# Minibinder substitutions against a bacterial Rossmann-fold oxidoreductase

The target is a bacterial oxidoreductase-family protein with an NAD-binding Rossmann fold. The sequence shown may be one domain of it.

Target sequence: MPLTRRHFINKSSSALGLAALSVTLPSGKLFADHHQNSGKNIGIALVGLGSYAMGELAPGLRKTSHCHLSGLVTGTPSKKERYGRQYEIGDEHIYDYDTYDRIAHDPAIDAVYVVLPNSMHAEYSIRAAEAGKHVICEKPMAVSVEECQKMIDACKANGVTLNIGYRLHHDPYHDVFRKLAAEQPHGPAKFVQTEFAFRTGNPDQWRLKRALAGGGAMMDVGIYCIQAARYTTAEEPVAVTAREYKTDPVKFAEVDETIVWEMEFPSGAVAACNTSYNYRAERLHVGYRDDNFEAELSPAYIYRNLKGRVGSEPLDFGNPPQQSLHMDAIAQSINSGVPLTTTGEEGMQDMRIIEAIYRSIANNGARTPINT

The site spans helices and loops, mixing nonpolar patches with charged side chains. A 73-residue minibinder meets it with two helices and their connecting loop.

Starting binder: MSKKKHLELYAEILYDKLYKEMEKYVKKGGYKGDLKEAIRESMKFTLTALTGGDKELKKKAEELVEKYVKKVK

In silico complex, binder last:
Amino acid sequence: MPLTRRHFINKSSSALGLAALSVTLPSGKLFADHHQNSGKNIGIALVGLGSYAMGELAPGLRKTSHCHLSGLVTGTPSKKERYGRQYEIGDEHIYDYDTYDRIAHDPAIDAVYVVLPNSMHAEYSIRAAEAGKHVICEKPMAVSVEECQKMIDACKANGVTLNIGYRLHHDPYHDVFRKLAAEQPHGPAKFVQTEFAFRTGNPDQWRLKRALAGGGAMMDVGIYCIQAARYTTAEEPVAVTAREYKTDPVKFAEVDETIVWEMEFPSGAVAACNTSYNYRAERLHVGYRDDNFEAELSPAYIYRNLKGRVGSEPLDFGNPPQQSLHMDAIAQSINSGVPLTTTGEEGMQDMRIIEAIYRSIANNGARTPINT
Amino acid sequence: MSKKKHLELYAEILYDKLYKEMEKYVKKGGYKGDLKEAIRESMKFTLTALTGGDKELKKKAEELVEKYVKKVK
Repeated sequence: MPLTRRHFINKSSSALGLAALSVTLPSGKLFADHHQNSGKNIGIALVGLGSYAMGELAPGLRKTSHCHLSGLVTGTPSKKERYGRQYEIGDEHIYDYDTYDRIAHDPAIDAVYVVLPNSMHAEYSIRAAEAGKHVICEKPMAVSVEECQKMIDACKANGVTLNIGYRLHHDPYHDVFRKLAAEQPHGPAKFVQTEFAFRTGNPDQWRLKRALAGGGAMMDVGIYCIQAARYTTAEEPVAVTAREYKTDPVKFAEVDETIVWEMEFPSGAVAACNTSYNYRAERLHVGYRDDNFEAELSPAYIYRNLKGRVGSEPLDFGNPPQQSLHMDAIAQSINSGVPLTTTGEEGMQDMRIIEAIYRSIANNGARTPINT
Repeated sequence: MSKKKHLELYAEILYDKLYKEMEKYVKKGGYKGDLKEAIRESMKFTLTALTGGDKELKKKAEELVEKYVKKVK
């Protein structure tokens, strides 16, 4: 019976009153005790069904309270069958890249989460915005500042939200560092040392192809170091100095293997960073002006099992589900109209910094101003 | 630092983060919902996730949620 479908045409629900919904319920406690969620449960379609989408995002959507997996977009027919069955997504909510724009007519999909190779981020985000769908897009936001601006403009023009997959904005370990930067109980940060590197296995993967990735380790995981330097200082960098190093020029013929860089901030704070596809490193360390105070995370950026300390005090927030927390926050943001910090502008700023890093590398490691 | 103390620390951080942004939008007229309930829902989800299913920590998380919700006007 369709009585459980409370059909709320947005304005007509609020304007015409809810006489059909105001069918007198018994004055029992059952209704009041169980109706504490505000707003709509947001249907999210995953666009691109690779390892991250199906290993972290889809399972994460089973843990959320304000959103759910409602659609799939894939160019791979076997993934349609496999994941449609696994997640109980009907064929009418599964699309390929040729039928993608038909999501405009699918009321089960409120938002898309673009989890494609980097070069495809802008196109599929813009097409979703034009289809009237809210957009979540994985980092890096796009492969150029120009593409980032186009994504921002498209979402604004279509009245939809844009959030970038910066899951660590919703992570308690990193929130402690943001609080230290905001309140400065030990003065401002003076020096940030951070690295994110892992050894890639498959030499044929899209991440090693410039046309699909737009860059190497810097685009994929170095961006985490950029993010952390920005929020641990609570500043934007004014210049970078960067060098690239390759020990396997065949495997990394098209994209960077290892980048070492510095970021200068207006206060005089400096971040010293590295990233690589050919070794393992993962840490964040901040030295503060006062009290001989320092704080660190190692590992800093992984999905689970982060470890760290603030001064001599160990941090242990366990394993909060970062992706679930972020996606639920996005759903609440869509319903409330209150933006998160994971905006398109946040993603575009990282791309400005990455472009400056690549310019410094192309200019023999010259100190390179960041265009703001 | 104990697990309960971590939960207390993050409840404060999370409340400050949520309240400052949401209150700003309420004052501008950009948010029409129940601010207390929005903060309760966000804090409850996040703090409960930190408990890892531990019953004593879940009780503490519930206490912390209501402690901070009472501060909301």

All structures and outcomes here are computed predictions, not measurements.

## Trial 1: I13T, D16N, L50I

Carrying I13T, D16N and L50I, the binder is predicted to bind far worse than the starting design, which remains the running best.

In helix 1, binder Ile13 rests against target Asp175, Val176 and Lys179, whereas Thr13 keeps only Lys179. Binder Asn16 removes a negative charge near target Glu183. In helix 2, binder Leu50 covers target Pro172 and Pro320, but Ile50 reaches only Pro320. The binder also shifts, and its Phe45 loses target Thr64. Lost packing plausibly outweighs any relief of charge repulsion.

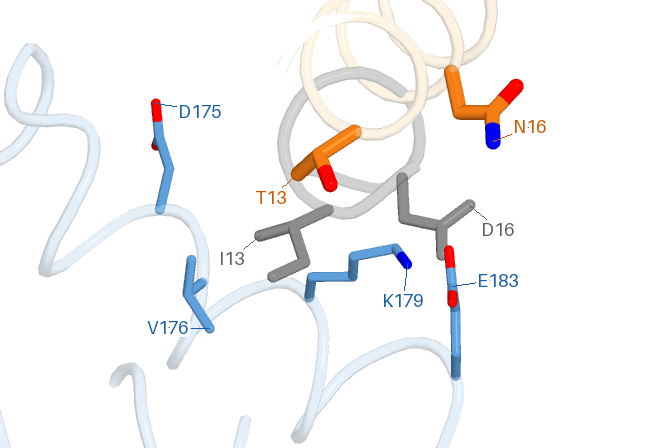
I13T and D16N near target Asp175, Val176, Lys179 and Glu183, with old side chains gray, new ones orange and target residues blue. Dashes in these pictures mark polar contacts in a single prediction; the text follows the consensus of the predictions, so the two can differ.

## Trial 2: M1I, S42D, L50V

For M1I, S42D and L50V, the predicted effect on binding is strongly unfavorable, and none is kept.

At the binder's N-terminus, Ile1 lies against target Glu313, which Met1 only grazes. In helix 2, binder Asp42 hydrogen-bonds to target Gln332, as Ser42 does. Binder Val50 loses target Pro172, and the pose moves. Beta-branched side chains may lack leucine's reach across both prolines, although neither Ile50 nor Val50 is tested alone.

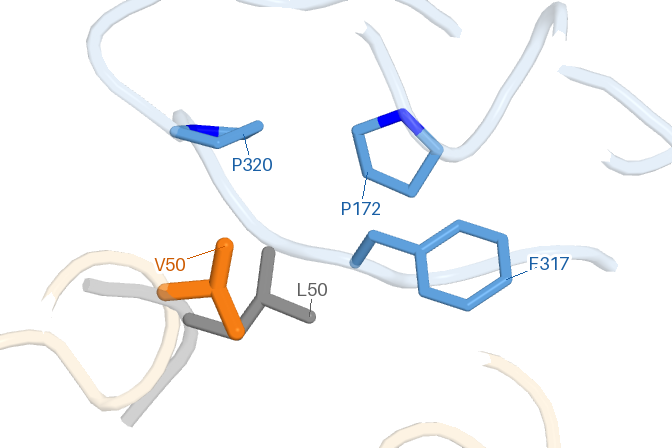
L50V with target Pro172, Phe317 and Pro320.

## Trial 3: E12D, D16Y, E41L

Scoring E12D, D16Y and E41L suggests poorer predicted binding, so the starting design stays.

In helix 1, binder Asp12 turns a marginal contact with target Lys179 into a salt bridge, while binder Tyr16 finds no stable partner. In helix 2, binder Glu41 contacts target Asn37 and hydrogen-bonds to target Ser38; Leu41 gives up both and only brushes target Gln332. The pose changes, separating binder Ser42 from target Gln332 and binder Phe45 from target Thr64. The new salt bridge apparently cannot offset these losses.

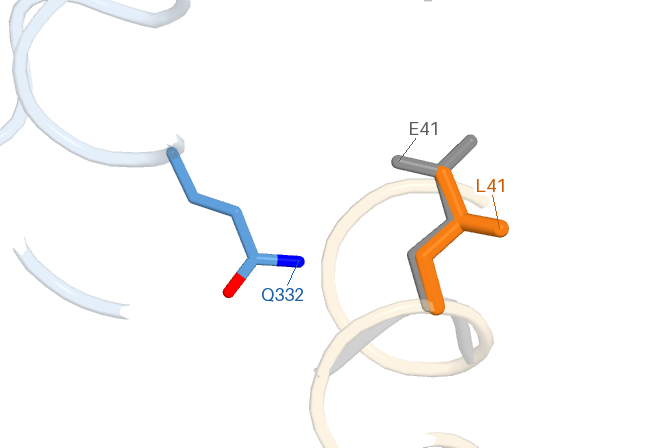
E41L near target Gln332, with the old binder laid onto the new pose.

## Trial 4: L9V, Y25F, T46Y

With L9V, Y25F and T46Y, the binder is expected to bind far worse than the running best, and the variant is dropped.

Beforehand, binder Leu9 grazes target Val176 and Phe317, and binder Tyr25, also in helix 1, lies against target Val338 and Pro339. Binder Thr46, in helix 2, meets target Leu325. The variant cannot be placed reliably, so its contacts are unknown. A bulky Tyr46 might crowd the interface, or the Tyr25 hydroxyl might matter.

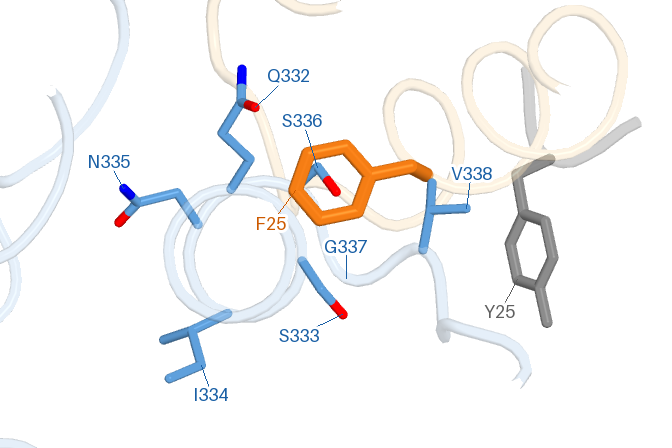
Y25F beside target Gln332 through Val338, with the variant laid onto the earlier pose.

## Trial 5: H6K, E8S, F45Y

The prediction for H6K, E8S and F45Y is strongly unfavorable, leaving the running best unchanged.

In helix 1, binder His6 hydrogen-bonds to the target backbone at Pro314 and Asp316 and nestles against target Leu315, Asp316 and Phe317. Binder Glu8 has no lasting target contact. Binder Phe45 sits among target Thr64, Ser65, Leu325 and Asp328. No trustworthy pose emerges for the variant. Flexible lysine may fail to replace the histidine ring, and tyrosine's hydroxyl may fit poorly at binder position 45.

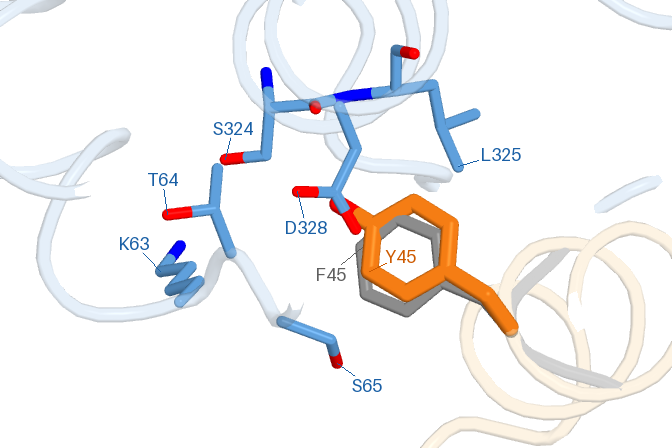
F45Y among target Lys63, Thr64, Ser65, Ser324, Leu325 and Asp328, with the variant laid onto the earlier pose.

## Trial 6: L9V, I13K, F45E

Scoring L9V, I13K and F45E suggests much poorer modelled binding, and all are discarded.

Val9 shortens a binder side chain that has little target contact. Lys13 and Glu45 put charges where the binder had nonpolar packing, near target Lys179 and Asp328 respectively. Lost packing and like-charge repulsion are plausible causes, but the variant's placement is too uncertain to show either.

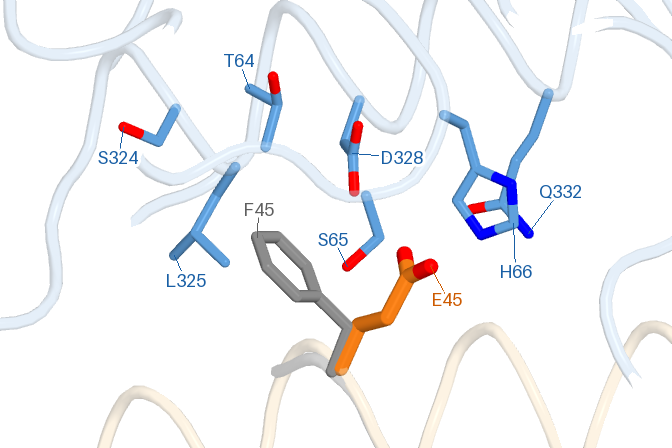
F45E near target Thr64, Ser65, Leu325 and Asp328, with the variant laid onto the earlier pose.

## Trial 7: E21Q

Carrying E21Q, the binder is predicted to bind better and becomes the running best.

In helix 1, binder Glu21 only skims target Val338. After a shift in pose, Gln21 settles against it and hydrogen-bonds to the backbone of target Pro339. An amide can donate a hydrogen bond to a backbone carbonyl, which a carboxylate cannot, and this may explain the gain in this particular pose.

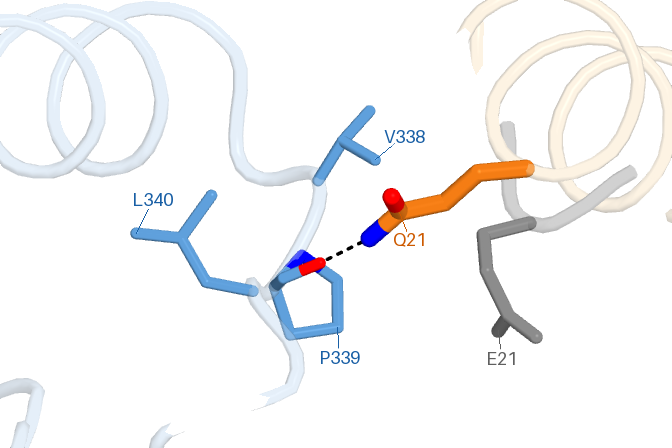
E21Q with target Val338, Pro339 and Leu340.

## Trial 8: Y31L

The computed effect of Y31L is favorable, and it joins E21Q in the running best.

In the binder's connecting loop, Tyr31 leans on target Val338. The smaller Leu31 makes only glancing contact with target Ser336 and Val338, and the binder repositions. These contacts do not explain the gain.

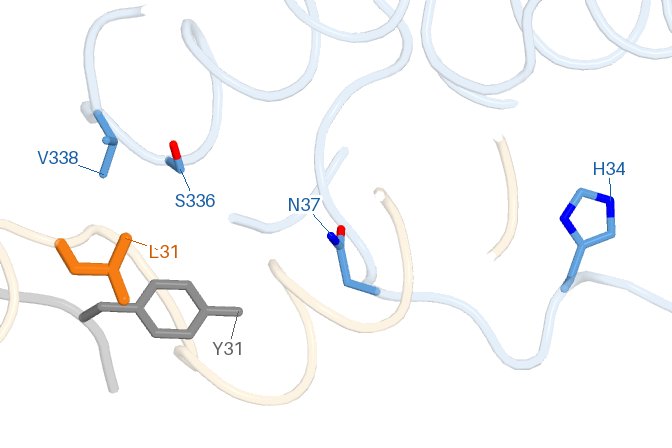
Y31L with target His34, Asn37, Ser336 and Val338.

## Trial 9: I13A, Y25F, E41M

Scoring I13A, Y25F and E41M suggests far poorer predicted binding, so the running best stands.

Ala13 removes most of the binder side chain that covers target Asp175, Val176 and Lys179. Binder Phe25 drops the hydroxyl from the ring beside target Val338 and Pro339. Met41 replaces binder Glu41, which by now hydrogen-bonds to target His66. The variant has no dependable pose, and no single substitution can be blamed.

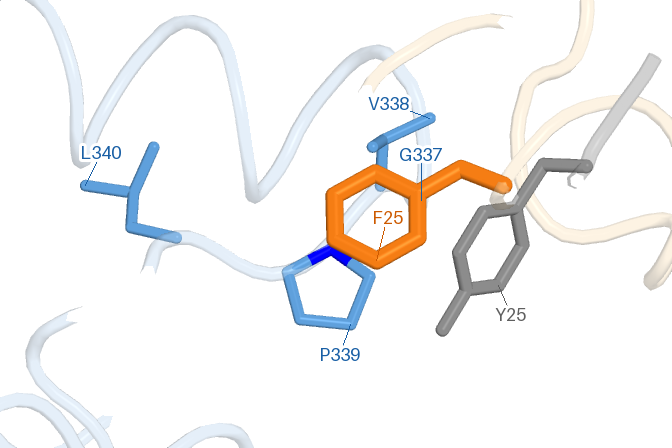
Y25F near target Gly337, Val338, Pro339 and Leu340, with the variant laid onto the earlier pose.

## Trial 10: L9F, G30E, G33M

With L9F, G30E and G33M, the binder is expected to bind better than the running best, and all are carried forward.

Binder Phe9 packs against target Phe317, which Leu9 scarcely reaches. In the loop, binder Met33 rests on target Ser38 and Ser336, where Gly33 has no consistent contact. Binder Glu30, like Gly30, only brushes target Ser336. The pose also adjusts. Added packing from the larger side chains is a likely explanation, though their contributions cannot be separated.

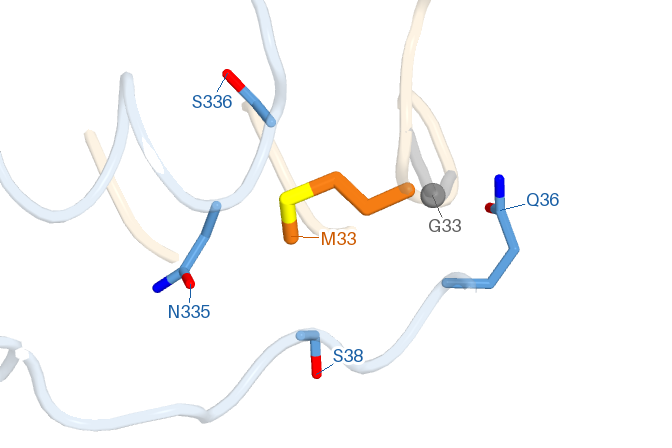
G33M with target Gln36, Ser38, Asn335 and Ser336.

## Trial 11: S42A

S42A has essentially no predicted effect, and the running best keeps Ser42.

Binder Ser42 now hydrogen-bonds to target Gln332 through backbone, and Ala42 preserves that bond. The serine hydroxyl therefore appears dispensable in this pose.

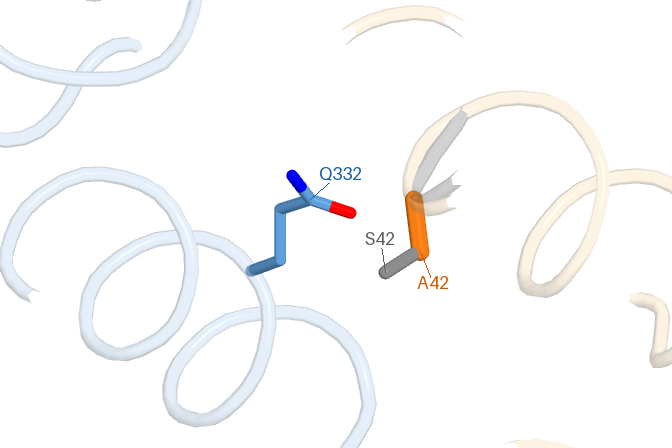
S42A beside target Gln332, with the old binder laid onto the new pose.

## Trial 12: Q21E

Scoring Q21E suggests roughly unchanged modelled binding, so Gln21 stays.

In the running best, binder Gln21 has lost its hydrogen bond and only skims target Val338 through Thr341. Glu21 grazes target Val338, while binder Ser42 gains a hydrogen bond to target Gln332. The earlier advantage of glutamine seems to depend on a pose that has since moved.

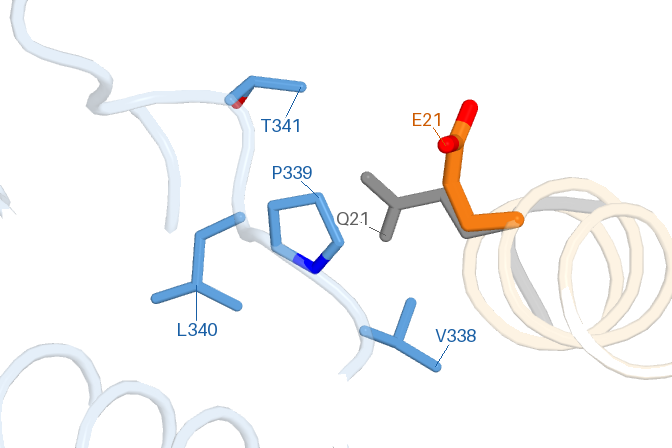
Q21E with target Val338, Pro339, Leu340 and Thr341.

## Trial 13: L31Q

Carrying L31Q, the binder is predicted to bind worse than the running best, which retains Leu31.

Binder Gln31 loses leucine's faint contact with target Ser336 and Val338. Binder Lys32 also loses its packing and backbone-to-backbone hydrogen bond with target Ser336, and binder Met22 leaves target Val338. New contacts from binder Met33 to target Val338 and binder Ser42 to target Gln332 apparently do not compensate. Leucine may act indirectly, shaping the loop more suitably than glutamine or tyrosine.

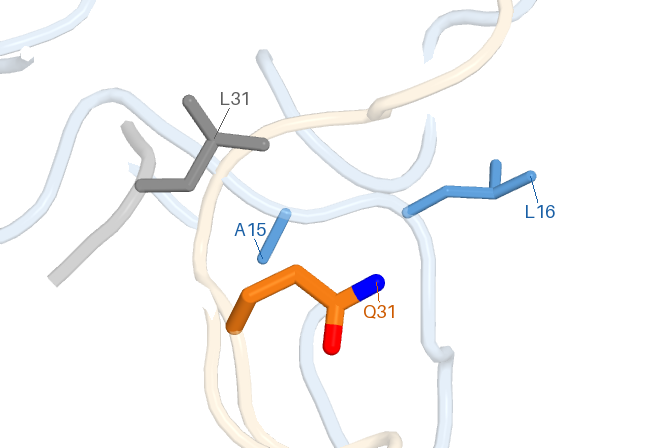
L31Q with target Ala15 and Leu16, the old binder laid onto the new pose.

## Overall best design

The best design comes from trial 10 and carries L9F, E21Q, G30E, Y31L and G33M. It is predicted to bind far better than the starting design, with a confidently modelled interface.

Final binder: MSKKKHLEFYAEILYDKLYKQMEKYVKKGELKMDLKEAIRESMKFTLTALTGGDKELKKKAEELVEKYVKKVK

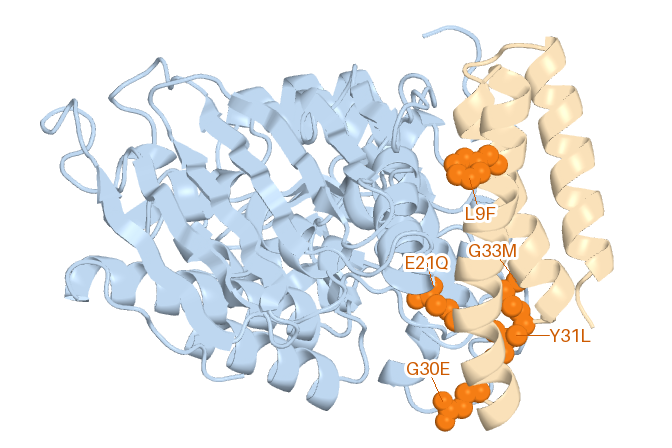
The final complex, with the target pale blue, the binder pale orange and side chains that differ from the start as orange spheres.

## What the predictions favor

In binder helix 1, the predictions favor His6 against the target backbone at Pro314 and Asp316, aromatic Phe9 on target Phe317, nonpolar Ile13 on target Val176, and Tyr25 on target Val338 and Pro339. Binder Tyr10 hydrogen-bonds to target Asp175, and binder Lys3 and Lys17 form salt bridges with target Asp316 and Asp175, though these positions are never varied.

In helix 2, the favored binder has polar Glu41 at target His66, Phe45 between target Thr64 and Leu325, compact Thr46, and Leu50 spanning target Pro172 and Pro320. Its loop has nonpolar Leu31 and Met33 flanking the Lys32 backbone bond to target Ser336. In this setting, the binder tolerates Glu21 or Ala42.

The predictions disfavor glutamine or tyrosine at binder position 31. They also argue against smaller or charged residues at 13, polar groups at 45, beta-branching at 50, nonpolar residues at 41, and L9V, H6K, Y25F and T46Y. These latter warnings are less certain, because each rests on substitutions made in combination.